The target is a CarD-like/TRCF RNAP-interacting domain-containing protein.

Target sequence: MEVDDMFQIGDNIVYPMHGAGIIEAIEEKEFSDEKQQYYVIKMSVSHMKVMIPTRKMSGSSIRPVTDILALKNIIHIFQNGTSDKLLPWKERYKINTNKIKTGDIQEGVEVVRDLMRMKKEKKLNASEKKMLDDAYGYLLSELEVIEGITEKQINSFC

Starting binder: EKLLTLEELLKEIFKKYGFDFVIIIFEKDGKRYLRATNDDDDDDDDDVIYEAIYDEDTDKYRIIQ

Co-folded model of the target and the binder:
Amino acid sequence: MEVDDMFQIGDNIVYPMHGAGIIEAIEEKEFSDEKQQYYVIKMSVSHMKVMIPTRKMSGSSIRPVTDILALKNIIHIFQNGTSDKLLPWKERYKINTNKIKTGDIQEGVEVVRDLMRMKKEKKLNASEKKMLDDAYGYLLSELEVIEGITEKQINSFC
Amino acid sequence: EKLLTLEELLKEIFKKYGFDFVIIIFEKDGKRYLRATNDDDDDDDDDVIYEAIYDEDTDKYRIIQ
Repeated sequence: MEVDDMFQIGDNIVYPMHGAGIIEAIEEKEFSDEKQQYYVIKMSVSHMKVMIPTRKMSGSSIRPVTDILALKNIIHIFQNGTSDKLLPWKERYKINTNKIKTGDIQEGVEVVRDLMRMKKEKKLNASEKKMLDDAYGYLLSELEVIEGITEKQINSFC
Repeated sequence: EKLLTLEELLKEIFKKYGFDFVIIIFEKDGKRYLRATNDDDDDDDDDVIYEAIYDEDTDKYRIIQ
């Protein structure tokens, strides 16, 4: 059973730690007597290009962008979720780093939420400000490509 | 020292490591790099198996060993 055709040209994806991108091409290279297909992905935020074999894609952390149907819950988590602030900053930083690395939109939203709340209280250090800027950038890059999203919904994350 | 076009560089990588890796082209500090890695995470660490830097003047890559 073949599972190599997960994505098509034009599909939006999320690459953890790099944000949203688009399948720009599916290319084939012949090397000796072996033909291999790979995705060419153009990342929107960093102008990074990724080339990944189609057979490797299913085992990667790359995922489709979030469905509009999930967005209501994600907005709720951002606006109404409770922040836990009992840890020293280095432990909190490590936890937030690990959450961003998962690439899961809910995990990323929780990091953005918590850091924004701390920023309003003027409690972020330079490393945490950079982390917030990065995490917010990844989030926005994904939101902007969700089919059916409105400016009002994007602005819910301000 | 040896400058390679993107296609020549890809052939070198494929010849040495096969088709079981991810290639990432990115910019850092105004310079463009190419990395081949076993891991799609693209951390900045231990999984880099091949790295090259882009030379704008020649439109070619130089391997960083």

Every structure and binding outcome here was predicted by computation, not measured.

The first candidate changed binder lysine 15 to isoleucine, aspartate 20 to glutamate, phenylalanine 21 to valine and isoleucine 23 to leucine. Helix residue Lys15 had no steady partner, loop residues Asp20 and Phe21 grazed the target around Lys56, and strand residue Ile23 met target Met51 through both packing and a backbone hydrogen bond. Predicted affinity hardly moved, so the starting binder remained the template, the best design so far. Glu20 formed a salt bridge with target Arg55, while Leu23 preserved the strand contacts, as a similar hydrophobe might.

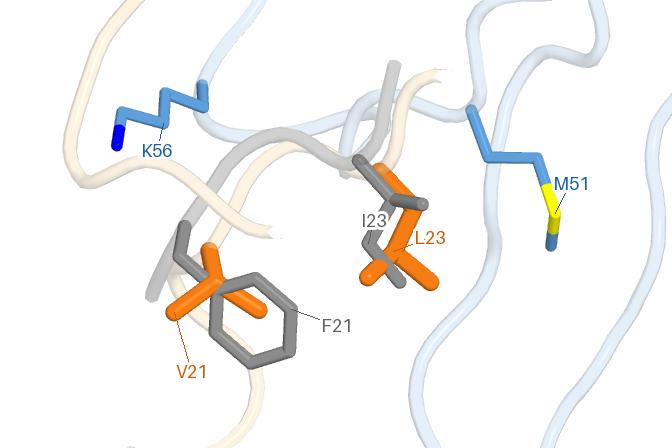
Isoleucine 23 to leucine and phenylalanine 21 to valine, old side chains gray and new orange, with target Met51 and Lys56 in blue. Here and below, any dashes link polar atoms that lie close in one sampled model; only those that persist from model to model count as bonds in the text.

Next came lysine 11 to methionine, lysine 15 to tryptophan, aspartate 20 to tyrosine and aspartate 43 to tryptophan. Helix residue Lys11 had rested on target Phe31, and loop residue Asp43 had brushed target Lys101. The candidate came out behind in the prediction. On the target, Trp15 reached Ser32, Tyr20 hydrogen-bonded to Glu34 and Arg55, and Trp43 covered Tyr15, His18 and Met48. Binder Leu10 left target Met51, but the contacts offered no clear explanation.

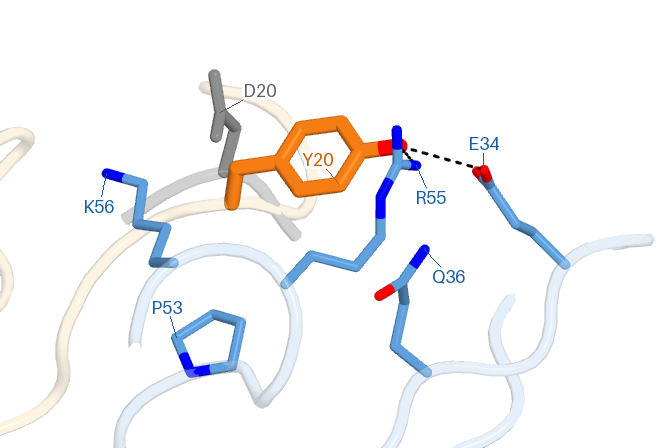
Aspartate 20 to tyrosine, with target Glu34, Arg55 and Lys56.

Another candidate combined lysine 11 to alanine, lysine 15 to serine and valine 22 to alanine. Strand residue Val22 had lain against target Ile52 and Lys56. Predicted affinity fell. Ala22 kept only Ile52 and Ala11 scarcely reached target Phe31, so lost packing probably outweighed a new salt bridge from binder Glu7 to target Lys29.

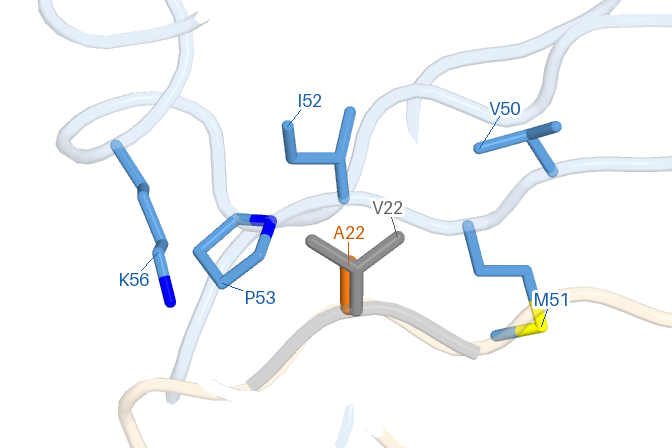
Valine 22 to alanine, with target Ile52 and Lys56.

Aspartate 40 to methionine replaced a loop residue that hydrogen-bonded to target Ser60 and the Ser61 backbone. This substitution was predicted to boost binding, and the candidate became the template. Met40 nestled against target Tyr15, Ile52 and Ile62, adding a backbone hydrogen bond to Tyr15. A flexible, nonpolar side chain likely suited that hydrophobic patch better than a carboxylate.

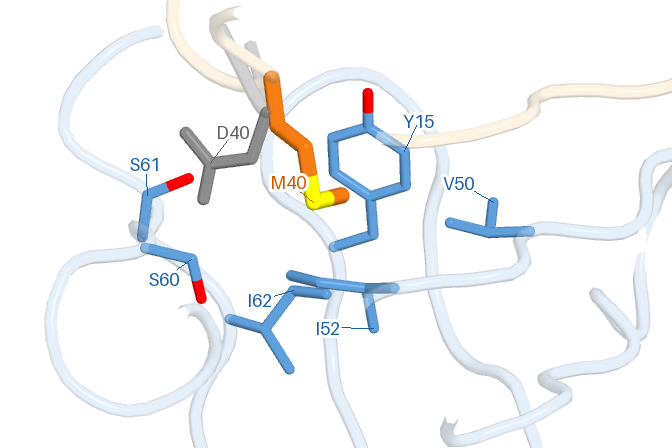
Aspartate 40 to methionine, with target Tyr15, Ile52, Ser60 and Ile62.

Isoleucine 25 to threonine altered a strand residue paired through its backbone with target Lys49. The prediction was level, and the template stayed. Thr25 kept the hydrogen bond, suggesting that the backbone mattered most here.

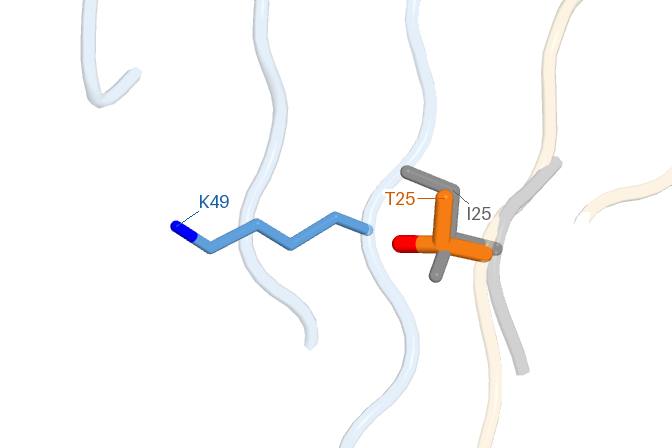
Isoleucine 25 to threonine, with target Lys49.

Glutamate 7 to arginine came with phenylalanine 14 to leucine, glutamate 27 to arginine and asparagine 38 to leucine. From the helix, Glu7 had paired with target Lys29 and Phe14 had touched target Phe31; strand residue Glu27 and loop residue Asn38 had hydrogen-bonded to target His47 and Lys56, respectively. Predicted affinity fell sharply. Both leucines kept their contacts, but neither arginine found a steady partner. Charge reversal near Lys29 may have contributed.

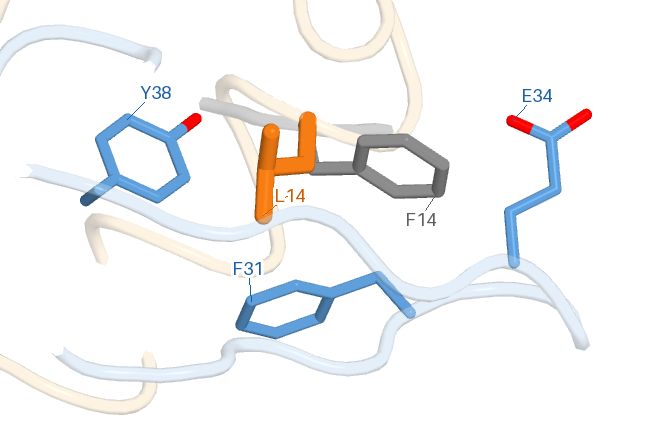
Phenylalanine 14 to leucine, with target Phe31, Glu34 and Tyr38.

The next candidate carried glutamate 7 to lysine, phenylalanine 26 to isoleucine and glutamate 27 to glutamine, at positions contacting target Lys29, Met48 and His47, respectively. It was predicted to diminish binding. Ile26 still met Met48, but Gln27 only skimmed His47 and Lys7 lost the salt bridge, again suggesting a cost for positive charge there.

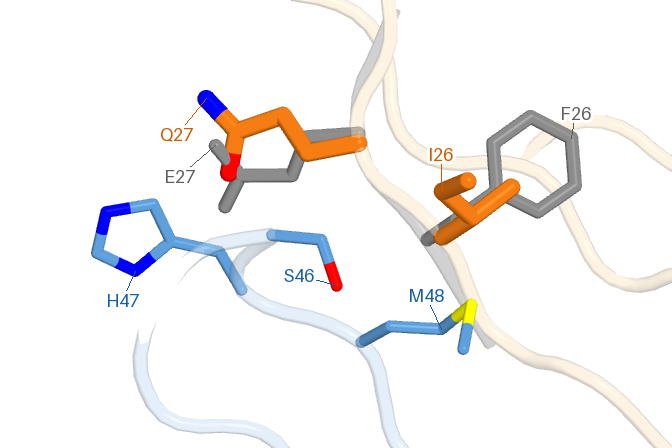
Phenylalanine 26 to isoleucine and glutamate 27 to glutamine, with target His47 and Met48.

Glutamate 7 to aspartate, lysine 11 to methionine and isoleucine 23 to aspartate changed residues that had met target Lys29, Phe31 and Met51. This candidate came out far behind in the prediction. The binder could not be placed reliably, leaving its contacts unknown. One plausible cause was Asp23, a charged residue and poor strand former, at a hydrophobic strand position.

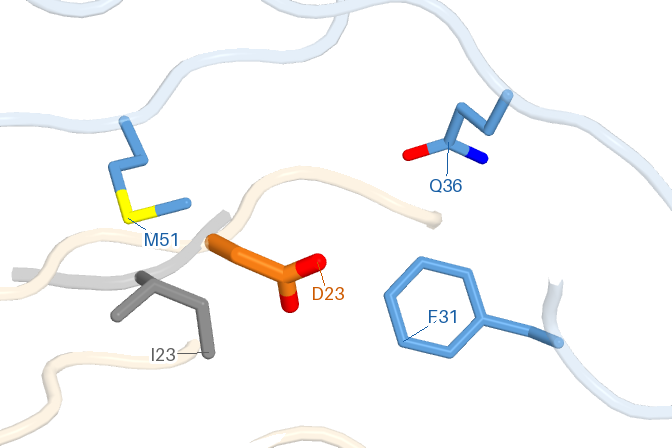
Isoleucine 23 to aspartate, with target Phe31, Gln36 and Met51.

Phenylalanine 19 to leucine changed a loop residue spread across target Lys29, Glu30, Phe31, Glu34 and Gln36. Predicted binding was essentially unchanged, and the substitution was set aside. Leu19 lay along target Glu34, Lys35 and Gln36 and retained a backbone hydrogen bond to Tyr38, so the ring seemed dispensable.

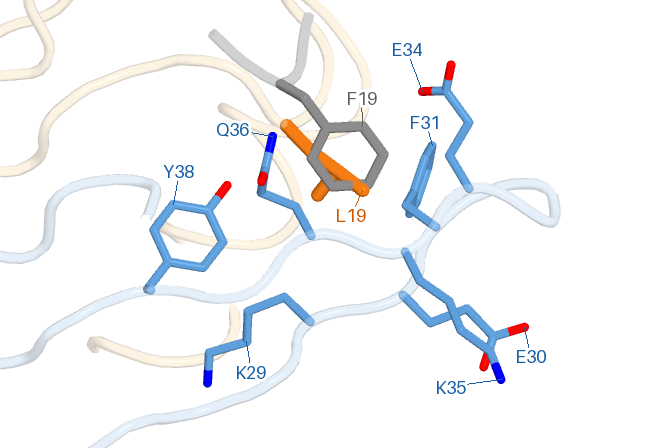
Phenylalanine 19 to leucine, with target Phe31, Glu34, Lys35 and Gln36.

Valine 22 to isoleucine enlarged the strand residue against target Ile52 and Lys56. The candidate drew level in the prediction and was not kept. Ile22 contacted only Ile52, its extra carbon apparently adding little.

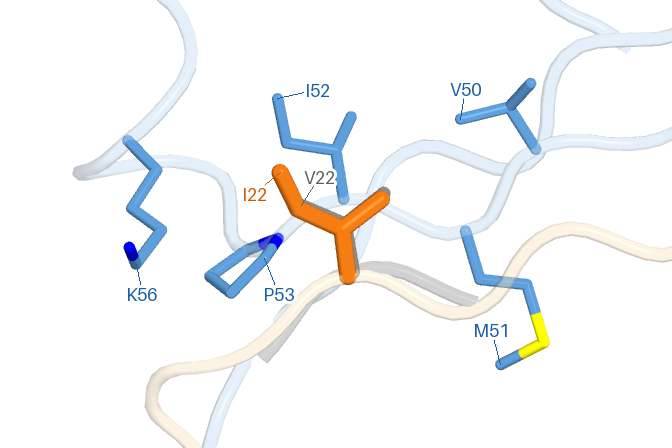
Valine 22 to isoleucine, with target Ile52 and Lys56.

Phenylalanine 14 to tyrosine added a hydroxyl to the ring resting on target Phe31. Predicted affinity held steady, as did the template. Tyr14 kept that contact and hydrogen-bonded to target Glu34, perhaps gaining little because water competes for such bonds.

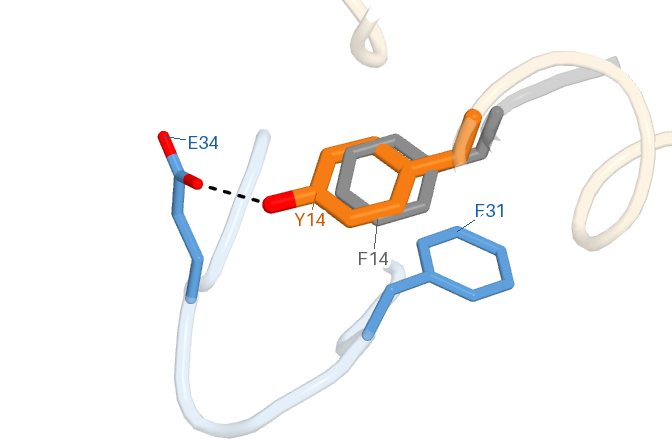
Phenylalanine 14 to tyrosine, with target Phe31 and Glu34.

Phenylalanine 19 to isoleucine, isoleucine 24 to leucine and aspartate 43 to glutamate followed. Phe19 had covered the target's Phe31 region, strand residue Ile24 had touched its Met48, and Asp43 had grazed its Lys101. With no real change in predicted binding, the template stood. Ile19 behaved like the earlier leucine, Leu24 shifted to target Val50, and Glu43 brushed target Met17. These conservative swaps seemed to trade comparable contacts.

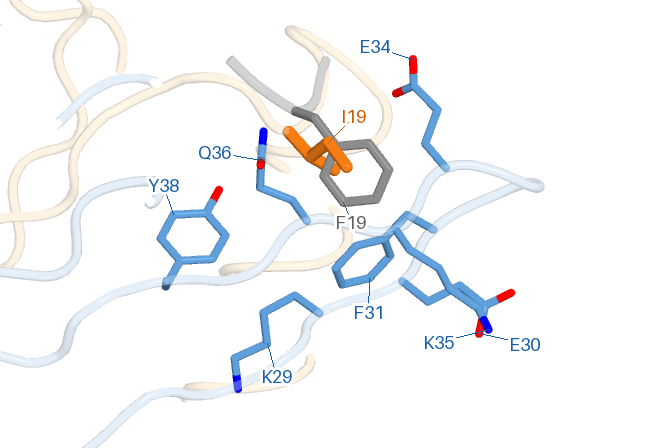
Phenylalanine 19 to isoleucine, with target Phe31, Glu34, Lys35 and Gln36.

Another candidate joined phenylalanine 14 to leucine, aspartate 20 to proline, isoleucine 23 to methionine and glutamate 27 to isoleucine. Their target partners had included Phe31, Arg55, Met51 and His47, respectively. The set was predicted to diminish binding greatly. Leu14 and Met23 held their contacts, but Pro20 lost the Arg55 salt bridge, Ile27 had no steady partner, and binder Phe19 lost its backbone bond to target Tyr38. Rigid proline may have distorted the loop, though its effect was not isolated.

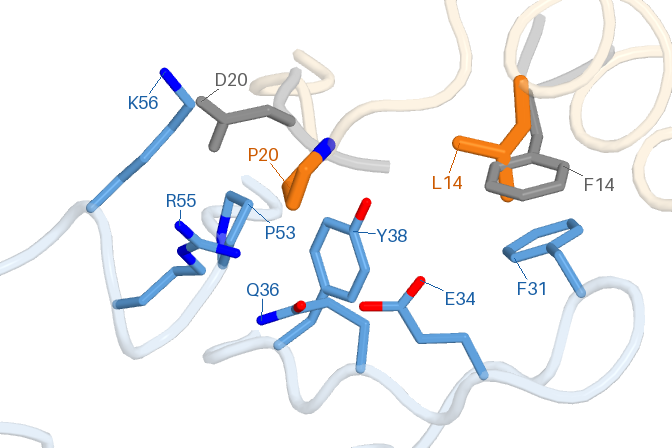
Aspartate 20 to proline and phenylalanine 14 to leucine, with target Phe31, Tyr38 and Arg55.

Phenylalanine 19 to leucine and valine 22 to isoleucine returned alongside phenylalanine 21 to asparagine. Phe19 had lain over target Phe31 and its neighbors, Val22 against target Ile52 and Lys56, and Phe21 loosely by target Tyr38, Met51 and Pro53. The candidate came out ahead in the prediction and became the template. Leu19 now retained Phe31, Ile22 held both partners, and binder Asp20 gained a hydrogen bond to target Gln36, while Asn21 stayed peripheral. Since the other substitutions had each been neutral alone, Asn21 or the combination may have favored a better loop shape.

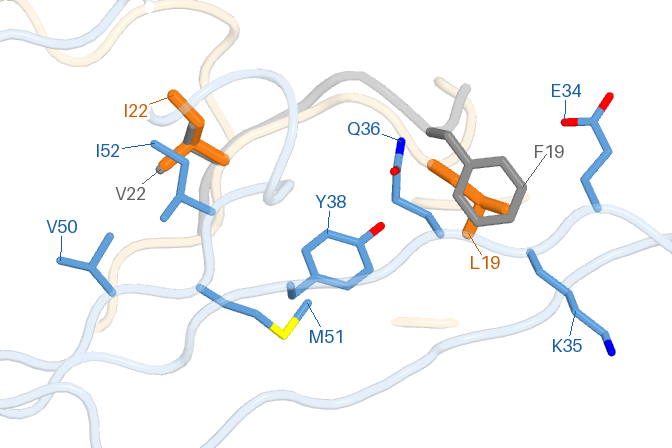
Phenylalanine 19 to leucine and valine 22 to isoleucine, with target Gln36, Tyr38 and Ile52.

Then came isoleucine 24 to valine, asparagine 38 to serine, aspartate 42 to isoleucine and aspartate 45 to glutamate. Ile24 had touched target Met48 and Val50; in the loop, Asn38 and Asp42 had hydrogen-bonded to target Lys56 and His18, respectively, and Asp45 had been free. Predicted affinity rose, making this the template. Val24 kept its contacts, Ser38 loosened and Glu45 stayed free. Ile42 settled on target Tyr15, His18 and Met48, while binder Asp43 took over the His18 bond. Wider hydrophobic coverage was a plausible reason, although no substitution was tested separately.

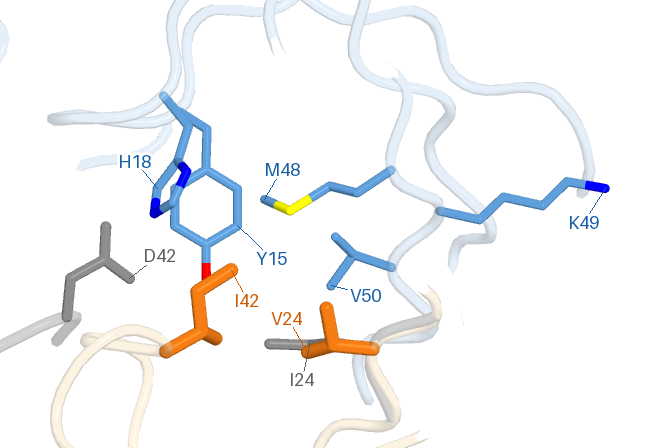
Aspartate 42 to isoleucine and isoleucine 24 to valine, the old binder overlaid on the new pose, with target Tyr15, His18, Met48 and Val50.

Isoleucine 23 to tryptophan changed the strand residue paired with target Met51. Predicted affinity fell. Trp23 kept the pairing and packing, but binder Glu7 lost target Lys29 and binder Ile42 lost target Tyr15, suggesting that the bulky ring shifted the binder.

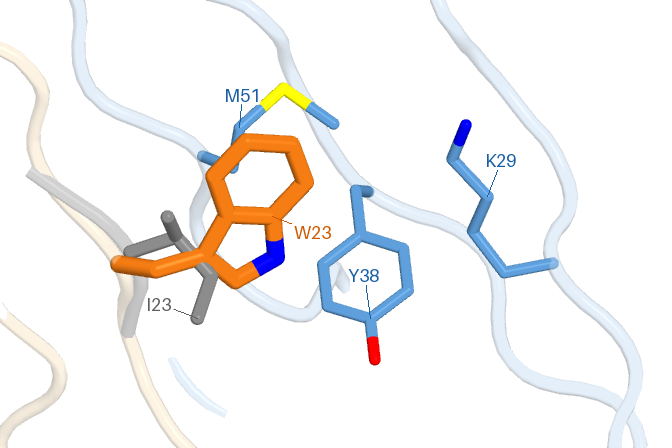
Isoleucine 23 to tryptophan, with target Lys29, Tyr38 and Met51.

The best design, far ahead of the start in the prediction, carried Leu19, Asn21, Ile22, Val24, Ser38, Met40, Ile42 and Glu45.

Final binder: EKLLTLEELLKEIFKKYGLDNIIVIFEKDGKRYLRATSDMDIDDEDDVIYEAIYDEDTDKYRIIQ

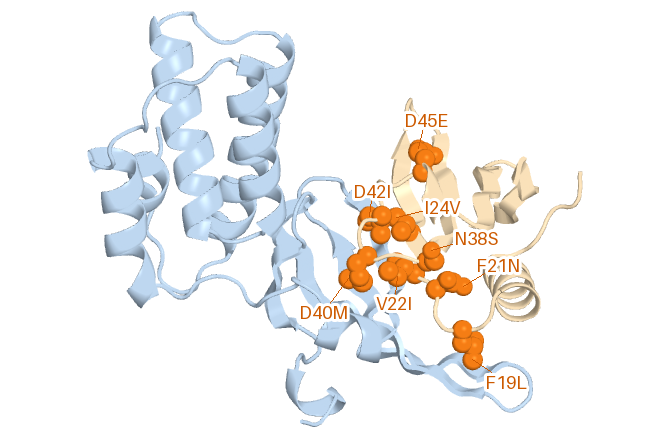
The final complex, target pale blue and binder pale orange, with side chains changed from the start as orange spheres.

Overall, the predictions favored a binder strand paired through positions 23 and 25 with target Met51 and Lys49, carrying medium-sized aliphatic side chains at 22 to 24. They also favored hydrophobic loop residues around target Tyr15: methionine at 40, the only gain from a lone substitution, and probably isoleucine at 42. Around target Phe31 and Gln36, they accepted phenylalanine or tyrosine at 14 and several hydrophobes at 19. The best design kept acids at 7 and 20, opposite target Lys29 and Arg55. The predictions disfavored tryptophan at 23 and, less certainly because these came in combinations, positive charge at 7, leucine at 14, proline at 20, alanine at 22 and aspartate at 23.